Client: The surface my antibody Fv covers is a stretch of strands and neighbouring loops on a SnoaL-like domain from Micrococcaceae.

The target is: MSVELPIAIQKAFDATNAGDSEAFVAAFAADGFINDWGRQLNGSAGIASWDQSDNIGKQASWEALSIETHGRGKYLVSIKTGGNGYNGVSPFVFTLAGDARDKIQSMVISAG

The starting design is: VH: EVQLLESGGGLVQPGGSLRLSCAASGFTFLNDVMSWVRQAPGKGLEWVSAISWGRGLIYYADSVKGRFTISRDNSKNTLYLQMNSLRAEDTAVYYCAKTILLRQYWGQGTLVTVSS VL: DIQMTQSPSSLSASVGDRVTITCRASQSVSILVNWYQQKPGKAPKLLIYAAFFDASGVPSRFSGSGSGTDFTLTISSLQPEDFATYYCQQLNFGNGFTFGQGTKVEIK

Predicted starting complex, target first:
Amino acid sequence: MSVELPIAIQKAFDATNAGDSEAFVAAFAADGFINDWGRQLNGSAGIASWDQSDNIGKQASWEALSIETHGRGKYLVSIKTGGNGYNGVSPFVFTLAGDARDKIQSMVISAG
Amino acid sequence: EVQLLESGGGLVQPGGSLRLSCAASGFTFLNDVMSWVRQAPGKGLEWVSAISWGRGLIYYADSVKGRFTISRDNSKNTLYLQMNSLRAEDTAVYYCAKTILLRQYWGQGTLVTVSS
Amino acid sequence: DIQMTQSPSSLSASVGDRVTITCRASQSVSILVNWYQQKPGKAPKLLIYAAFFDASGVPSRFSGSGSGTDFTLTISSLQPEDFATYYCQQLNFGNGFTFGQGTKVEIK
């Protein structure tokens, strides 16, 4: 049984699993960011850089194992990552942008 | 559920050594962080050391660097803390902690007393 | 190491009061802050994780907020069982898992 994801987050999953870097970056707000174990990657350029160094550039695959919700815009998703980079299960905390909640404002990846 | 049981505490003289163990059971994990946290009598919580499984990374608080060594044996689900060159200010209850999906689980603690 | 500075160190309040405890990180920790309650002789109990998320079984009067360097724990209506010491902790792994110095909450 698959985990149901908000459409903004599902777009990031679909882009990653399809190897579509343009779609991956487009899932984020233009002023959004990724924080990966303390490394801050800001804006579309920072997100694209992380995508190449740690995600689609490493042929990553993402599988959602669980989701926890806080309000309408904050989600903790347990993601199993595969590919040629880091493999394992990590917590990803997503904050969605704007009133429409149609873009990712931030994605924070933590150890443990 | 996750259960953590510390052992190895006791009374030791300054300059001595002790090895703490923490047996983990319940939810078994491949991508957690295990850590030691201490609390001196009447004082606040002080993080001591952490070790990741997934990226093989180890960190120490400045107060213990060079004297303490954290390790884990994943086949035994056991965390260790080797404490050398102990000082009176190392006297504390030492808690084992395990972080899974940002939630932290705690053991009951083991008392280490460093006194002449 | 990242220093976490809690305010206040202690406070006294009446049952029913709104209580706010703050934590400031010496550098950004994003949303990677947990809050704990500790009663004498007990291990700490998780209240809030990742700045916002409520731990299981925690009453709804507890809430967390903040990102970057400034974080807040709020108790919307203090109850007698909330008499305890509260700690924040940053979990930005590359900088350890440092704690604030604690806030003791006393009931008048």
């Amino acid at each position: 049984m698959s985990v149901e994801l908000p459409i903004a987050i599902q777009k990031a999953f679909d882009a990653t699993n399809a190897g579509d870097s343009e779609a991956f970056v487009a899932a984020f707000a233009a002023d959004g960011f990724i924080n990966d174990w303390g490394r801050q990657l800001n804006g579309s350029a920072g997100i694209a850089s992380w995508d190449q160094s740690d995600n689609i550039g490493k042929q990553a695959s993402w599988e959602a194992l669980s989701i926890e919700t806080h309000g309408r815009g904050k989600y903790l998703v347990s993601i199993k990552t595969g590919g040629n980079g880091y493999n394992g299960v990590s917590p990803f905390v997503f904050t969605l942008a704007g009133d429409a909640r149609d873009k990712i404002q931030s994605m924070v990846i933590s150890a443990g | 559920e996750v259960q953590l049981l510390e052992s190895g505490g006791g009374l030791v003289q300054p300059g001595g050594s002790l090895r703490l163990s923490c047996a983990a059971s319940g939810f078994t994990f491949l991508n957690d962080v295990m850590s030691w946290v201490r609390q001196a009598p009447g004082k606040g919580l002080e993080w001591v050391s952490a070790i990741s499984w997934g990226r093989g990374l180890i960190y120490y608080a400045d107060s213990v660097k060079g004297r303490f060594t954290i390790s884990r044996d994943n086949s035994k689900n056991t965390l260790y803390l080797q404490m050398n060159s102990l000082r009176a200010e190392d006297t504390a209850v030492y808690y084992c902690a395990k972080t899974i999906l940002l939630r932290q689980y705690w053991g009951q603690g083991t008392l280490v007393t460093v006194s002449s | 190491d990242i220093q976490m500075t809690q305010s206040p160190s202690s406070l006294s309040a009446s049952v029913g009061d709104r209580v706010t405890i703050t934590c400031r990180a010496s550098q950004s920790v994003s949303i990677l802050v947990n809050w704990y309650q500790q009663k004498p002789g007990k291990a700490p109990k998780l209240l809030i994780y990742a700045a916002f998320f409520d731990a299981s079984g925690v009453p709804s009067r507890f809430s967390g907020s903040g990102s970057g360097t400034d974080f807040t724990l709020t108790i919307s209506s203090l109850q007698p069982e909330d008499f305890a010491t509260y700690y924040c902790q940053q979990l930005n792994f590359g900088n350890g898992f440092t704690f604030g110095q604690g806030t003791k909450v006393e009931i008048k």

How does it sit?

Consultant: VH meets target W37, Y86 and V89 and forms salt bridges to D36 and E68. VL lies over H70, L76, V93 and V108. Binder residues carry VH or VL, all others are the target's, and numbering is sequential along each chain. Every structure and binding outcome here is a prediction, with no measurement behind it.

Client: With the starting design as the running best, what about VH I100S? This CDR-H3 isoleucine only grazes G112.

Consultant: Computed binding goes down. Serine still grazes G112, but the backbone hydrogen bond from VH L102 to G112 disappears, as does the bond from VH N31 to the V89 backbone. Isoleucine may help by shaping its loop.

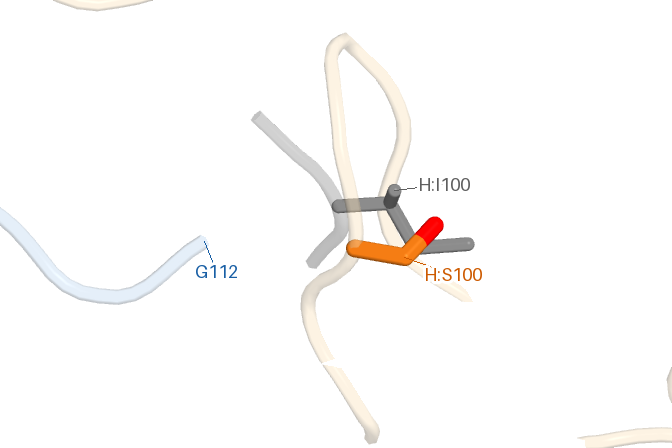
VH I100S beside target G112, with the old side chain gray, the new one orange and target residues blue. In every panel, a dashed line is a polar contact in that particular model; the description keeps to bonds found in a majority of the models.

Client: Next is VH L101S with VL F53Y. The leucine rests on S78 and P91, while the CDR-L2 phenylalanine nestles among E68, T69, H70, K74, Y75, L76 and V93.

Consultant: The modelled interface deteriorates sharply, leaving no reliable placement. Both swaps add polarity at sites of close packing, but either could be responsible.

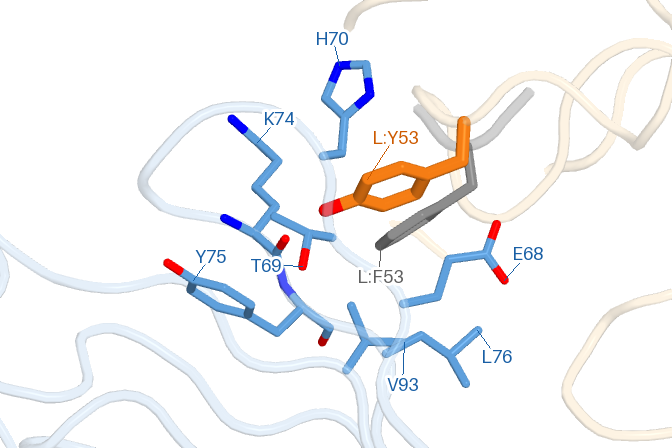
VL F53Y laid onto the earlier pose, among target E68, H70, L76 and V93.

Client: Suppose I combine VH F29I, VH R55Y, VH L101I and VL D54N. VH F29 brushes V89, and VH R55 pairs with D36 while touching W37 and Y86. VH L101 meets S78 and P91, and VL D54 has no lasting contact.

Consultant: Computed binding goes far down, and the binder's position is uncertain. Tyrosine cannot supply arginine's salt bridge, which makes that swap a suspect, though nothing isolates it.

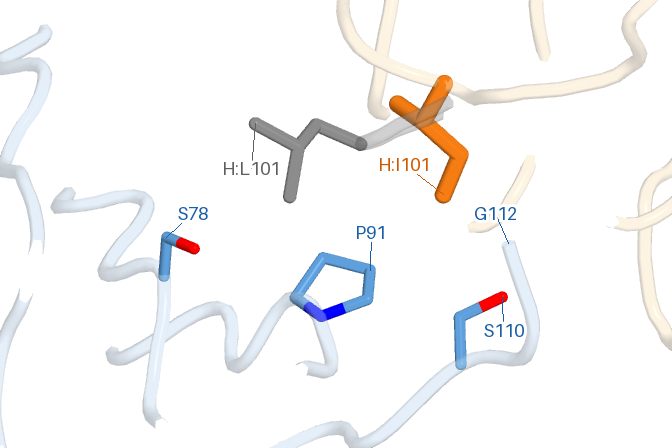
VH L101I laid onto the earlier pose, near target S78, P91, S110 and G112.

Client: And VL A50Y, where the CDR-L2 alanine makes no consistent contact?

Consultant: This mutant's modelled interface deteriorates. Tyrosine reaches V93, V108 and S110, hydrogen bonding to the last, but VL Y49 loses E68 and L76, and VL F93 loses A111. The ring probably wins its contacts by crowding out others.

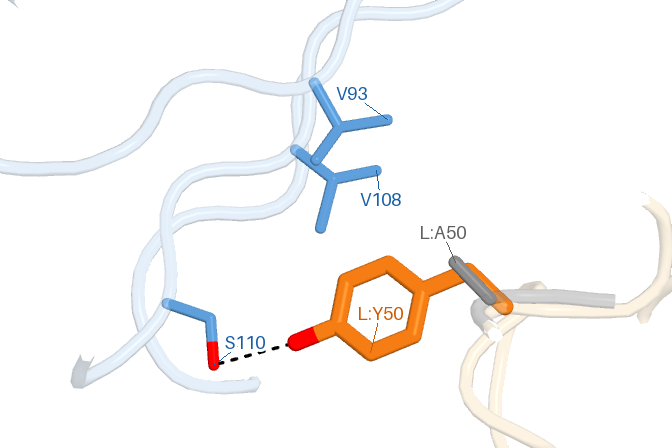
VL A50Y near target V93, V108 and S110, with the old binder laid onto the new pose.

Client: How about VH L101M with VH R103E? The leucine lies against S78 and P91, and the arginine forms a salt bridge with E68.

Consultant: Down goes computed binding. The pose shifts, methionine touches S78 and V89, and glutamate finds no steady partner. Placing an acid near E68 is plausibly unfavorable, although methionine may share the blame.

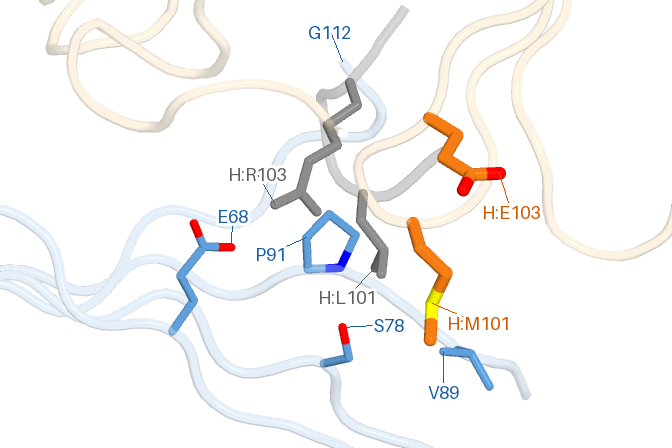
VH L101M and VH R103E with target E68, S78, V89 and P91.

Client: What does VH N31D do? This CDR-H1 asparagine touches V89 and hydrogen bonds to its backbone, as well as to Y86 and S90.

Consultant: Computed binding holds roughly level, so the running best stays. Aspartate keeps both interactions with V89 but drops the bonds to Y86 and S90, while VL L32 picks up S110. Those lost bonds seem to count for little.

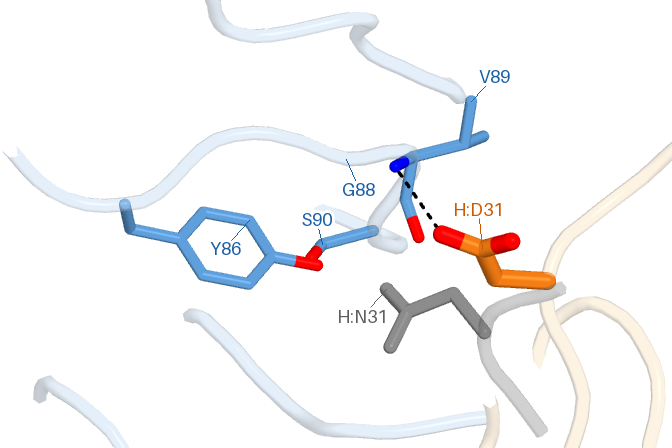
VH N31D beside target Y86, G88, V89 and S90.

Client: Consider VH T99D, VL I31L, VL L32Y and VL Y49T together. VH T99 skims G112, VL I31 touches V93 and V108, and VL L32 touches V108. VL Y49, in the framework, hydrogen bonds to E68 and leans on L76.

Consultant: There is a large deterioration in the modelled interface, with no dependable pose. Reshaping the packing over V108 or shortening the reach toward E68 could each contribute, as could the added charge.

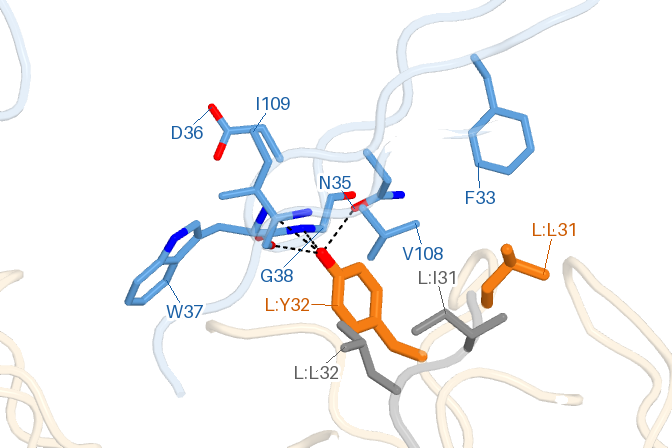
VL L32Y and VL I31L near target N35, W37, V108 and I109.

Client: What if VH I100L accompanies VH R103N? The isoleucine has its light touch on G112, and the arginine its bridge to E68.

Consultant: Computed binding goes down here. Leucine settles against A111 and G112, but asparagine holds no target contact, and VH L102 loses its backbone bond to G112. Removing a positive partner from E68 may matter, though the two swaps cannot be separated.

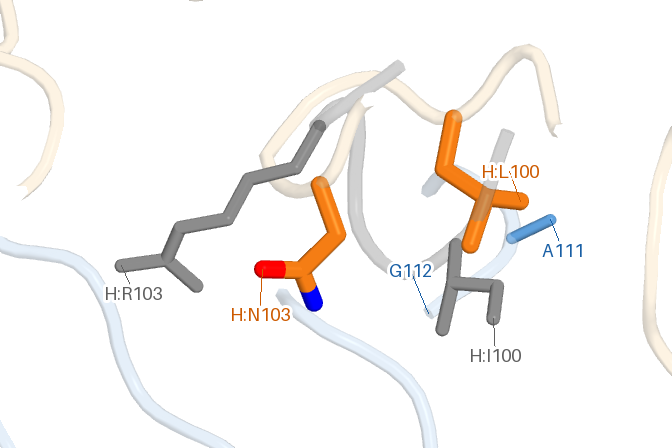
VH I100L and VH R103N with target A111 and G112, the old binder laid onto the new pose.

Client: Now VL F53M alone, replacing the ring that stretches from E68 and H70 across to L76 and V93.

Consultant: The modelled interface deteriorates severely. Of the ring's contacts, methionine keeps only H70. This single swap suggests that hydrophobicity is not enough, and that the site needs a broad, flat side chain.

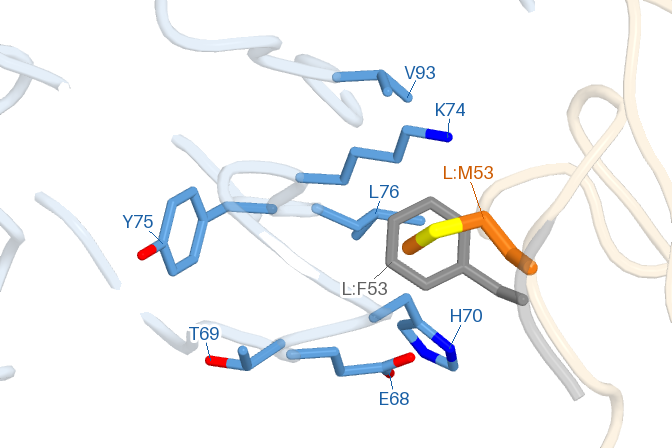
VL F53M among target E68, H70, K74, L76 and V93.

Client: Take VH N31M, VH T99I, VL I31R and VL D54S. VH N31 bonds to Y86, S90 and the V89 backbone, and VH T99 brushes G112. VL I31 covers V93 and V108, while VL D54 has no stable partner.

Consultant: Computed binding goes down steeply, and no trustworthy arrangement emerges. Arginine is an awkward match for a pair of valines, and methionine lacks asparagine's hydrogen-bonding groups, but neither is singled out.

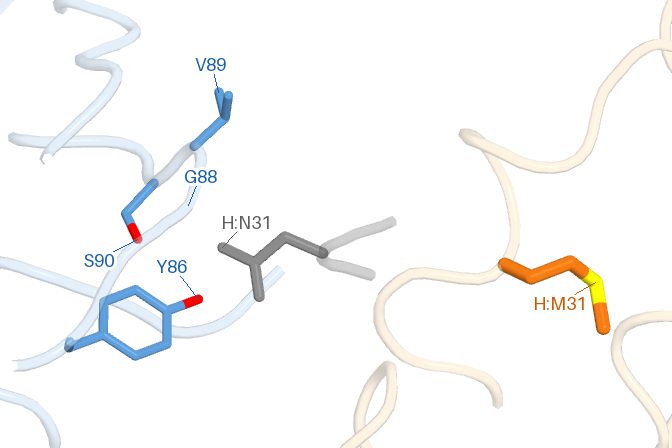
VH N31M laid onto the earlier pose, beside target Y86, V89 and S90.

Client: What about VH L101G by itself, removing the side chain that meets S78 and P91?

Consultant: It makes the modelled interface deteriorate. Glycine merely skirts L76, P91, A111 and G112, and VH L102 loses its backbone bond to G112. Lost packing and a looser CDR-H3 are both plausible causes.

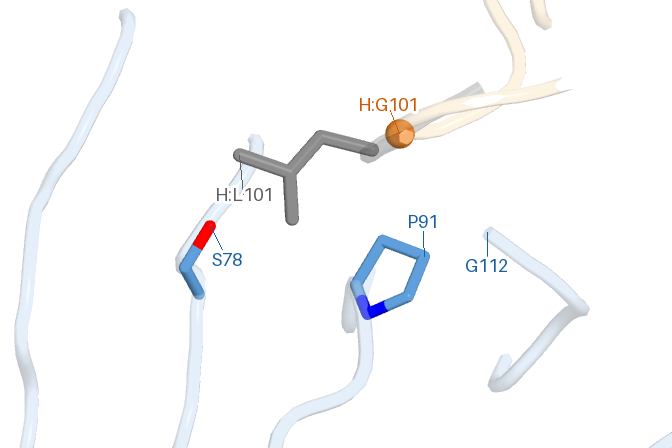
VH L101G near target S78, P91 and G112.

Client: And VH L102K? That leucine touches S110, and its backbone hydrogen bonds to the backbone of G112.

Consultant: Computed binding goes up, and this mutant becomes the running best. Lysine forms a salt bridge with E68 and lies along L76, while VH R103 and VL Y49 let go of E68. VH V33 and VH S52 also gain W37. Lysine probably suits the spot by offering a nonpolar stem to the leucine and a charged tip to the acid.

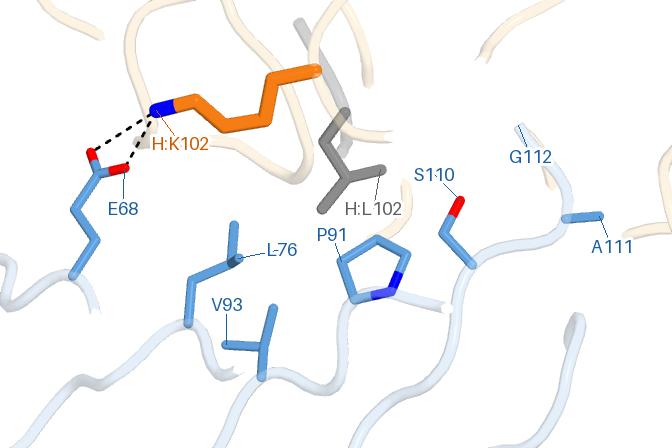
VH L102K with target E68, L76, S110 and G112.

Client: On that background, what of VL S30A with VL Y49R? The serine lightly touches F33, N35 and V108, and the tyrosine now rests on L76, P91 and G112.

Consultant: The modelled interface improves, so both swaps join the running best. Arginine takes over the salt bridge to E68, with VH K102 still lying against that residue, and alanine just brushes N35. More positive charge around E68 is the likely explanation, though alanine's share is unknown.

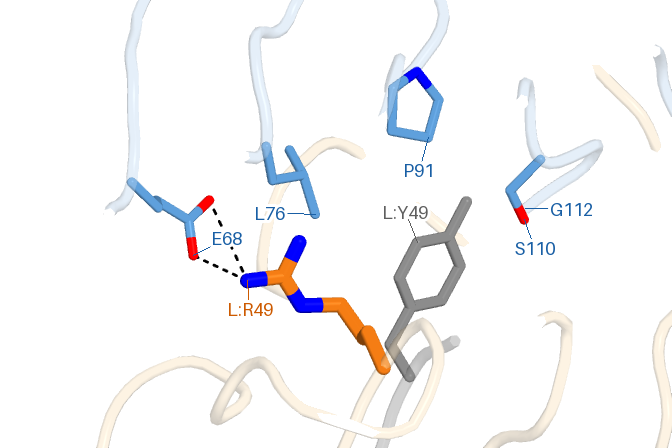
VL Y49R with target E68, L76, P91 and G112.

Client: From there, how does VL F53L with VL N92F fare? The phenylalanine contacts E68, H70, K74, Y75, L76 and V93, and the asparagine touches G38.

Consultant: Computed binding goes a long way down, with no convincing pose. Losing the ring would fit the methionine result, but added bulk beside G38 could also hurt.

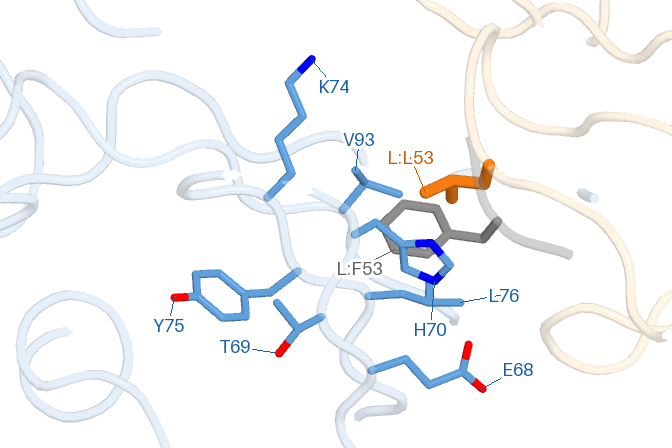
VL F53L among target E68, H70, K74, L76 and V93.

Client: What about VL I31V, VL G94Y, VL N95S and VL F97L? VL I31 sits over V93 and V108. In CDR-L3, VL G94 and VL N95 make no steady contact, and VL F97 grazes A111.

Consultant: Together they send computed binding up, and all are kept. Valine retains V93 and V108, tyrosine reaches W37, and VL A30 settles against N35 and V108. The new serine and leucine have no lasting target contact. Aromatic packing against W37 may help, but no swap can be credited alone.

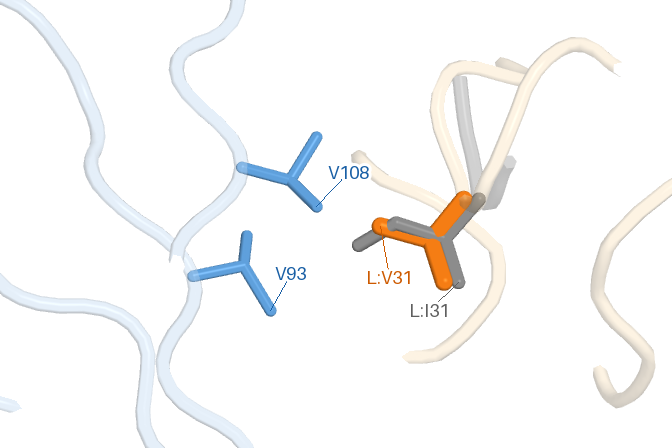
VL I31V over target V93 and V108.

Client: Which design is best overall?

Consultant: That last mutant, whose computed binding is far above the start and whose interface is confidently predicted. It carries VH L102K plus S30A, I31V, Y49R, G94Y, N95S and F97L in VL.

Its sequence is: VH: EVQLLESGGGLVQPGGSLRLSCAASGFTFLNDVMSWVRQAPGKGLEWVSAISWGRGLIYYADSVKGRFTISRDNSKNTLYLQMNSLRAEDTAVYYCAKTILKRQYWGQGTLVTVSS VL: DIQMTQSPSSLSASVGDRVTITCRASQSVAVLVNWYQQKPGKAPKLLIRAAFFDASGVPSRFSGSGSGTDFTLTISSLQPEDFATYYCQQLNFYSGLTFGQGTKVEIK

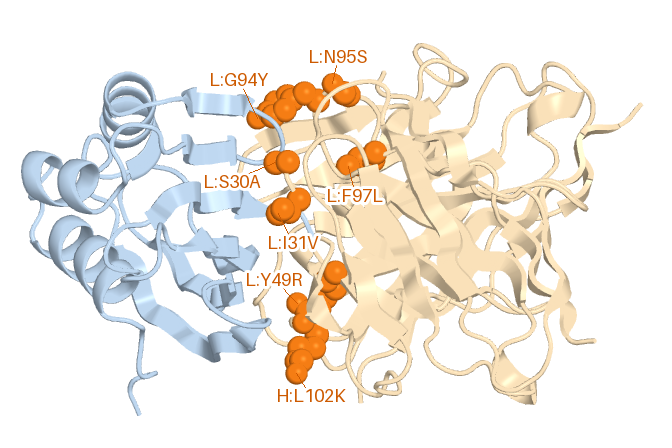
The whole final complex, with the target pale blue, the binder pale orange and side chains that differ from the start as orange spheres.

Client: So what does this target want from a binder?

Consultant: The predictions favor phenylalanine at VL 53, filling the site between H70, L76 and V93, and long, positive side chains at VH 102 and VL 49, both bridging to E68 in the final model. That model also keeps VH R55 paired with D36, aliphatic residues at VL 30 to 32 over V108, and W37 surrounded by both chains, including aromatics at VL 93 and 94. Those features are less certain individually.

The predictions argue against trading away the VL 53 ring, putting tyrosine's bulk at VL 50, or shrinking VH I100 to serine or VH L101 to glycine. More tentatively, avoid taking a positive partner from E68 without supplying another.